# Shaping a nanobody against a TfoX domain

How can one binding surface satisfy both exposed hydrocarbon and a dense spread of positive charge? That was the problem posed by this site on a TfoX N-terminal domain-containing protein from Rhodospirillales, where methionine, leucine and aromatic side chains lie among lysines and arginines. Greasy groups gain from being covered, while charged groups are costly to bury without a partner.

Target sequence: MAVSKDYLDWLCERLEPLGPITPRRMFSGAGLFIDGAMFGIVLNDTLYWKSDALTAAQFDAADCAPFSYQKKTGTTIVAALRKCPDEAFDEDDLLLDWARLGLEAGRRAALKKAARKARTKKPSAKASRAKKVKTKP

Starting nanobody: EVQLVESGGGLVQAGGSLRLFCAASGFDVDDEYMAWLRQAPGKRREWVALITDDDIPLYADSVKDRFTISRDNAKNTVSLQMNSLKPEDTAIYFCARIRNGDVDLWGQGTQVTVSS

Co-folded model of the target and the binder:
Amino acid sequence: MAVSKDYLDWLCERLEPLGPITPRRMFSGAGLFIDGAMFGIVLNDTLYWKSDALTAAQFDAADCAPFSYQKKTGTTIVAALRKCPDEAFDEDDLLLDWARLGLEAGRRAALKKAARKARTKKPSAKASRAKKVKTKP
Amino acid sequence: EVQLVESGGGLVQAGGSLRLFCAASGFDVDDEYMAWLRQAPGKRREWVALITDDDIPLYADSVKDRFTISRDNAKNTVSLQMNSLKPEDTAIYFCARIRNGDVDLWGQGTQVTVSS
């Protein structure tokens, strides 16, 4: 099931004050990005915000259920995604407040990923080059 | 050169399990939306599972209770754990990179055959 273009356009228009949003479509939904950080995702016409440990209490207080899958072995929780409360769609300011929490979490996730990637990038190649330069007759 | 190579396919009895692997070269799987698609004999290619670049897994309804997609950034691989396999899961399984909602890069595919 593809996400409706009209719904994405409507949503991105309402969220425009956050900054330039890039939707990235996928088979059953679309991720919402600002500067390469995903801050929300639409899955089967349901909007979810990114969340992490720093924002979880605010989502918990509003009973924003995490996205989940029913596996044969039990429920698998995707704690990084929290359902947007229905009442947030009633007012643009409410929607933006929730979206800003998603953006904070999304930016932290993007920074954590960039830091992890820098640590794994070619450490042995750099060590070999530095060692080779030092031992050059 | 950019490529994807699938492995791990084979013959398994219904109710069994199989794990597929996709090795990527020429790019980092950590930066991409990666997916598994499948094509059964005489059918159109259909999506099976996708993992976002920040590790959010997505599944087709027919497999969401049985399959698990994961990524290993150290090995630059994506895998698909397939449990409780059914004969209707018989297909060629393809690893894919997704950009702008479309498959941008395909693997050659690996055959999975589930016997009754």

Residues are numbered sequentially along each chain, not by an antibody scheme. All structures and binding effects here were computed, and none has been checked by experiment.

In the starting model, the nanobody's CDR1 loop set aspartates against a basic target helix, CDR2 covered a largely hydrophobic patch, and framework residues met target Y69, K71 and K72. Each variant was built on and compared with the reference, meaning the best design so far.

Variant 1. Replacing N with Y at position 100, in CDR3, left predicted binding essentially unchanged. The asparagine had no steady target contact, and the larger ring only grazed target R24. The starting design remained the reference.

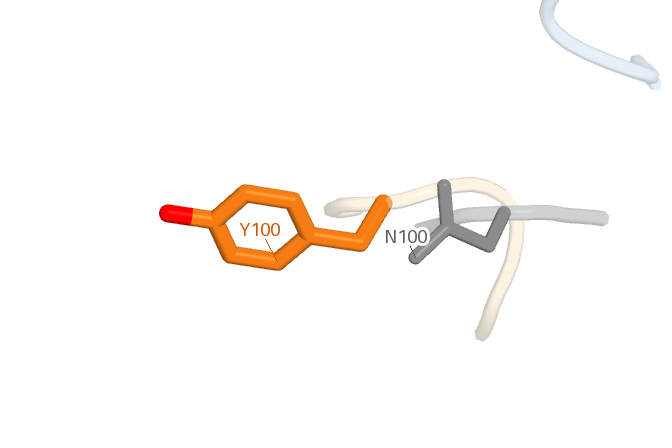
N to Y at position 100, with no target residue near enough to draw; close-ups show old side chains in gray, new ones in orange and target residues in blue. Only one of the repeated predictions is pictured each time, with dashes for its possible hydrogen bonds; only those that persist from model to model count as bonds in the text.

Variant 2. I to Y at position 56, in CDR2, gave a poorer predicted binder. Isoleucine had rested against target K50 and L81, whereas tyrosine met K50 and A80. A flat, polar-tipped ring may be a poor substitute for branched hydrocarbon beside that leucine.

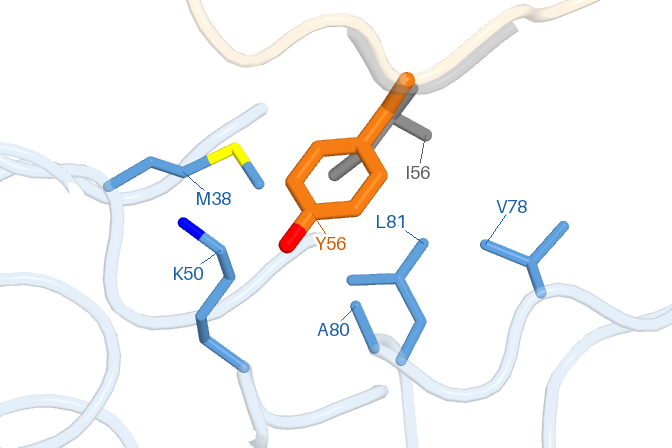
I to Y at position 56, with target K50, A80 and L81.

Variant 3. Four replacements, D to K at position 31, D to E at 53, I to F at 56 and G to E at 101, were strongly disfavored by the calculation. No reliable binding arrangement emerged. The old D31 had formed a salt bridge with target K117, so reversing its charge could have caused repulsion, but the blame cannot be assigned to one replacement.

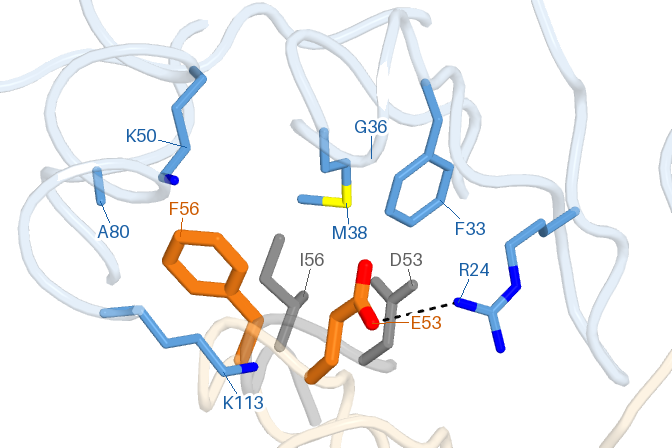
I to F at position 56 and D to E at 53, with target M38, K50, A80 and K113.

Variant 4. Y to F at position 33, in CDR1, was predicted to strengthen binding. Tyrosine had touched target M26 and F33, and phenylalanine kept only the contact with target F33. The contacts alone do not explain the gain, though removing a hydroxyl may make the ring cheaper to bury among nonpolar neighbors. This became the reference.

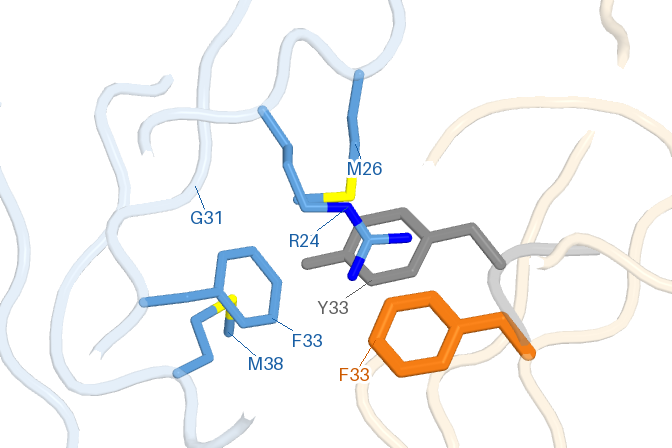
Y to F at position 33, with target M26, F33 and M38.

Variant 5. Combining D to M at position 54, L to W at 58, N to S at 100 and G to D at 101 had a large negative predicted effect. Methionine traded the salt bridge to target K50 for contact with A109 and A110. Tryptophan retained target F27 and L43 but lost M26 and I41. The binder's S100 still only brushed target R24, while its D101 gained a hydrogen bond to the backbone of target R25. The losses in CDR2 plausibly outweighed that gain.

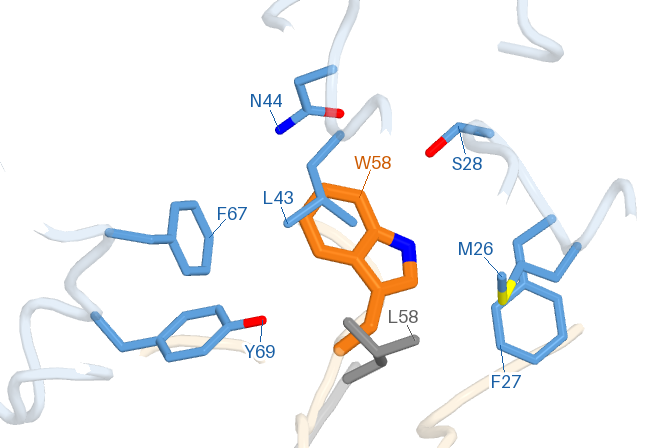
L to W at position 58, with target M26, F27 and L43.

Variant 6. I to V at position 56 was predicted to weaken binding. Both side chains touched target L81, but the binder's nearby L58 lost contact with target I41. Valine is one carbon shorter and may have filled the space less well.

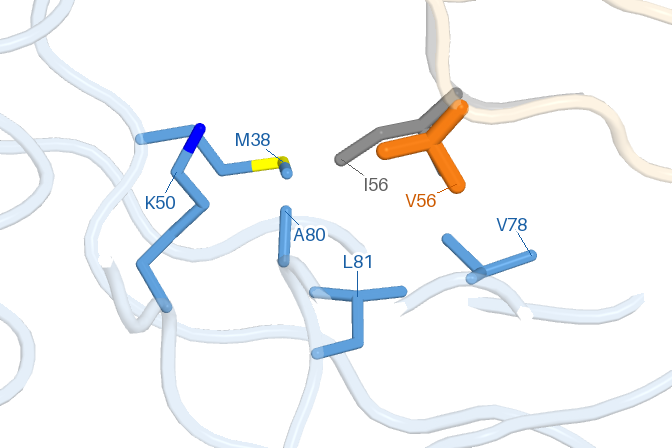
I to V at position 56, with target K50, A80 and L81.

Variant 7. The calculation disfavored L to P at position 58, in CDR2. Leucine had covered target M26, F27, I41 and L43, while proline reached only M26 and L43. Salt bridges also shifted elsewhere. Proline's short, rigid ring probably left the hydrophobic patch less well covered.

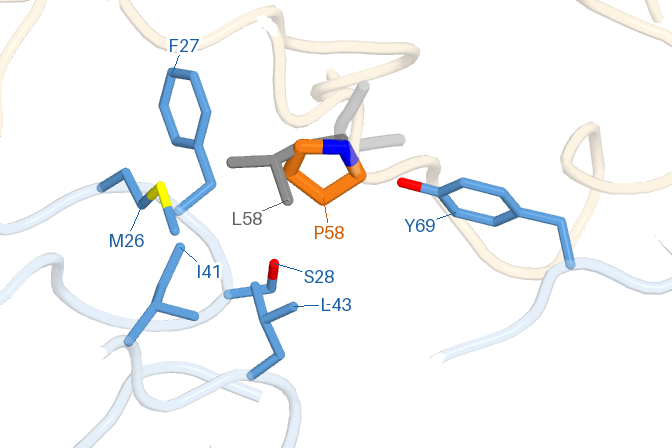
L to P at position 58, with target M26, F27, I41 and L43.

Variant 8. D to E at position 30, E to Y at 32, P to I at 57 and N to Y at 100 together made a better predicted binder. The aspartate had paired with target K113 and R116; the longer glutamate concentrated on R116, lying against it as well as forming a salt bridge. The binder's D31 picked up bonds to both. Position 32 still had no steady contact, position 57 kept its backbone hydrogen bond to target Y69, and the new Y100 reached target G36. No single replacement can be credited, and all four passed into the new reference.

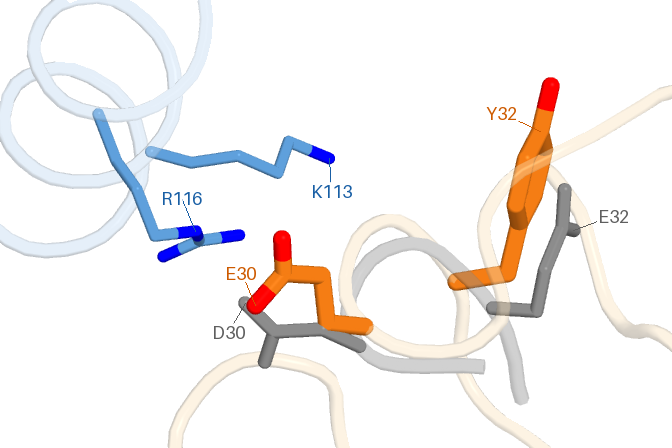
D to E at position 30 and E to Y at 32, with target K113 and R116.

Variant 9. With D to N at position 31, the predicted effect was negligible. Salt bridges to target R116 and K117 disappeared, but the amide hydrogen-bonded to R116, and the contacts with K113 and K117 persisted. A neutral polar group of similar shape apparently sufficed. The reference kept aspartate.

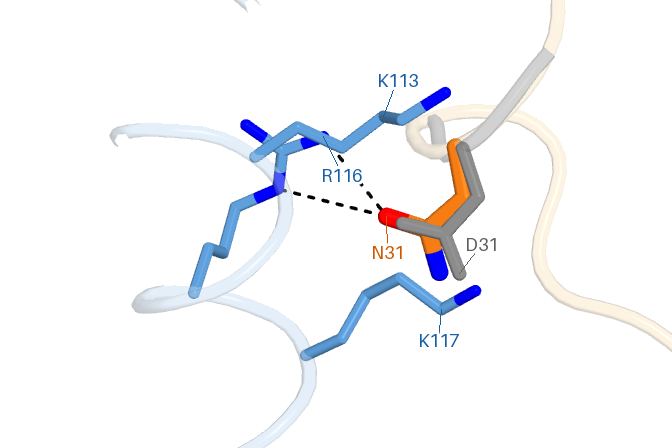
D to N at position 31, with target K113, R116 and K117.

Variant 10. F to Q at position 33, I to V at 57, L to S at 58 and Y to N at 100 were jointly predicted to destabilize the complex severely. The model gave no dependable placement of the binder. In the reference, position 33 had covered target F33 and M38, and position 58 had covered F27, L43 and F67. Making both polar likely removed much of the hydrophobic grip.

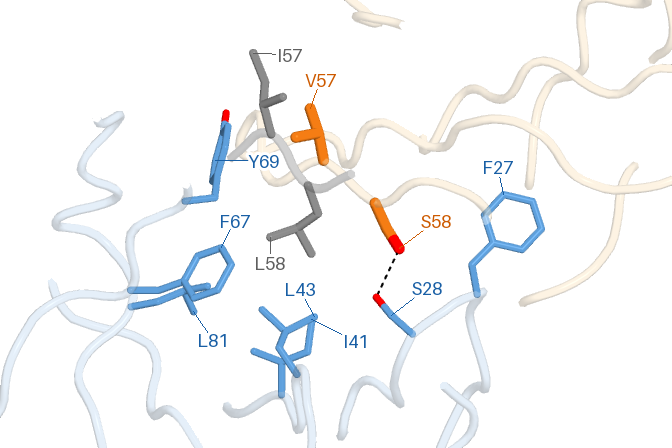
L to S at position 58 and I to V at 57, with target F27, L43, F67 and Y69.

Variant 11. A set of E to D at position 30, D to S at 31, I to L at 56 and G to R at 101 yielded a much poorer predicted binder. Positions 30 and 31 both let go of target R116, though they bonded to K117. Leucine touched only target L81, where isoleucine had also met K50 and A80. Arginine merely skimmed target T22 through R25, bringing positive charge near two arginines. Any of these could have contributed.

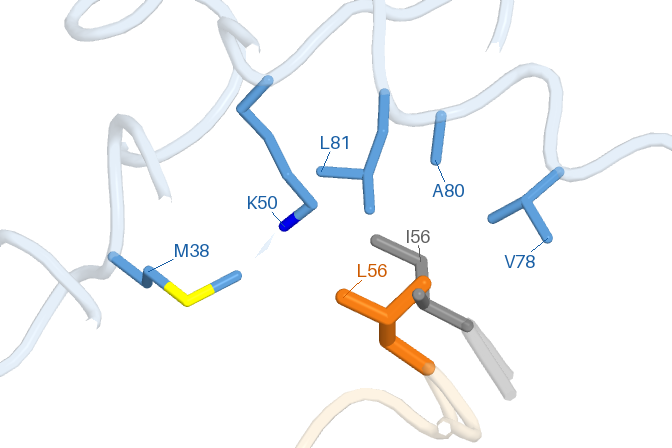
I to L at position 56, with target K50, A80 and L81.

Variant 12. L to I at position 58 made no appreciable difference to predicted binding. Isoleucine lost target F67 but held F27 and L43, suggesting that either branched side chain can serve here. Leucine stayed in the reference.

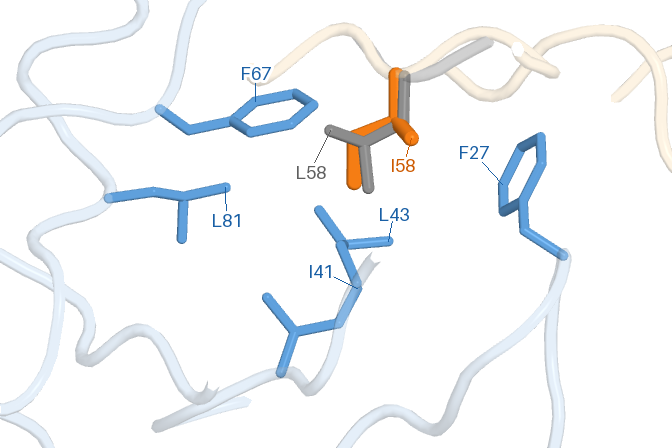
L to I at position 58, with target F27, L43 and F67.

Variant 13. L to D at position 58 was predicted to weaken binding sharply. Aspartate left target L43 and F67 and hydrogen-bonded to S28. The binder shifted, and its D31 lost bonds to target K113 and R116. The new hydrogen bonds probably could not repay the cost of putting a charge on a greasy surface.

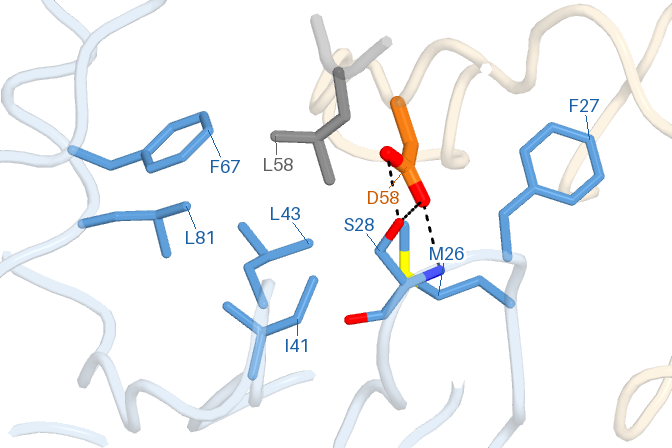
L to D at position 58, with target F27, S28, L43 and F67.

Variant 14. The predicted effect of D to Q at position 31, D to E at 53, Y to K at 100 and G to Y at 101 was strongly negative. Glutamine kept only a contact with target K117, glutamate lost the salt bridge to K113, and lysine found no steady partner. The new tyrosine settled against target T22, R24 and F33, which evidently did not offset the lost charge pairs or any strain of its own.

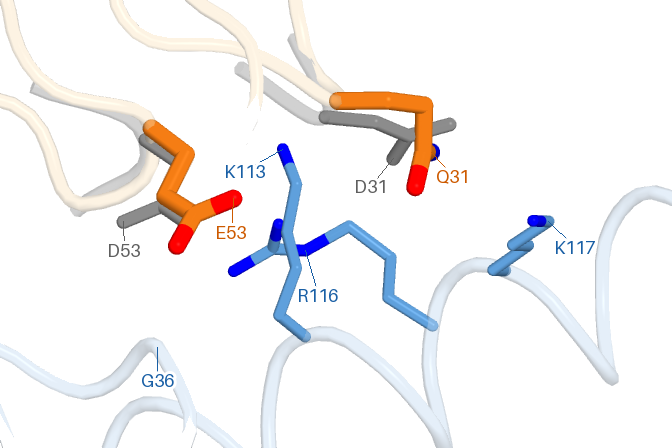
D to Q at position 31 and D to E at 53, with target K113, R116 and K117.

Variant 15. G to T at position 101, in CDR3, was heavily disfavored by the calculation. Glycine had barely met the target, whereas threonine pressed against T22 and R24 and made a backbone hydrogen bond to R24. However, the binder's D102 lost its packing against target R24, and its I57 lost the hydrogen bond to target Y69. The loop may need glycine's small size or flexibility.

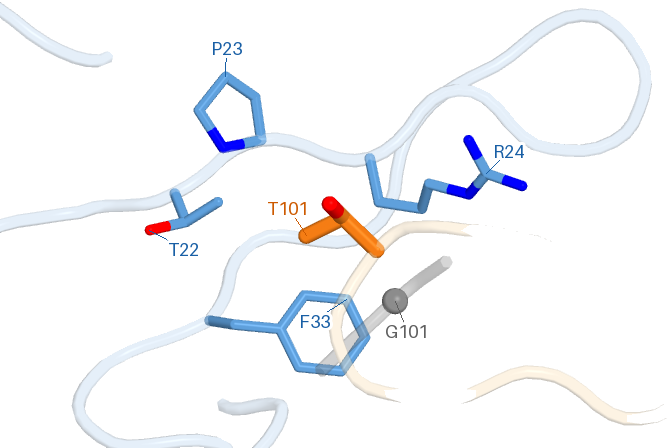
G to T at position 101, with target T22, R24 and F33.

Variant 8 was the best design overall and a far better predicted binder than the start. It carried Y to F at position 33 from variant 4, plus its own replacements at 30, 32, 57 and 100.

Final nanobody: EVQLVESGGGLVQAGGSLRLFCAASGFDVEDYFMAWLRQAPGKRREWVALITDDDIILYADSVKDRFTISRDNAKNTVSLQMNSLKPEDTAIYFCARIRYGDVDLWGQGTQVTVSS

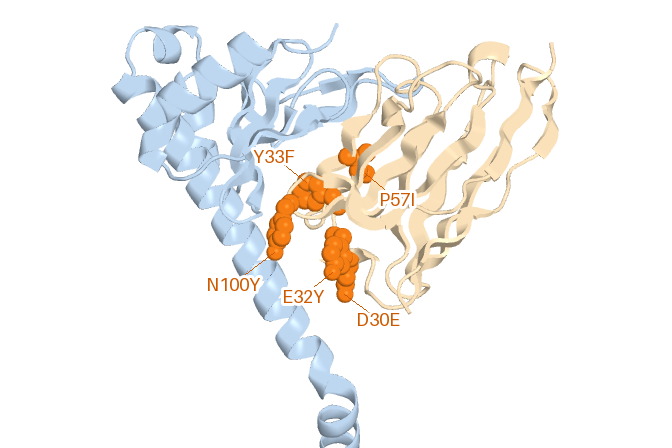
The final complex, with the target in pale blue, the binder in pale orange and side chains that differ from the start as orange spheres.

For this target, the predictions favor a hydrophobic center: phenylalanine at binder position 33 against target F33 and M38, isoleucine at 56 beside target L81, and leucine or isoleucine at 58 over target F27 and L43. Around it, they favor acidic partners for the basic residues, with binder E30 and D31 at target R116 and K117, D53 at K113, D54 at K50 and D102 at R24. Of these, only position 31 was tested alone, and it tolerated asparagine.

The predictions argue against tyrosine or valine at 56, proline or aspartate at 58, and replacing G101. Every variant that lost that glycine was a far poorer predicted binder even when it added contacts, although only threonine was tried in isolation.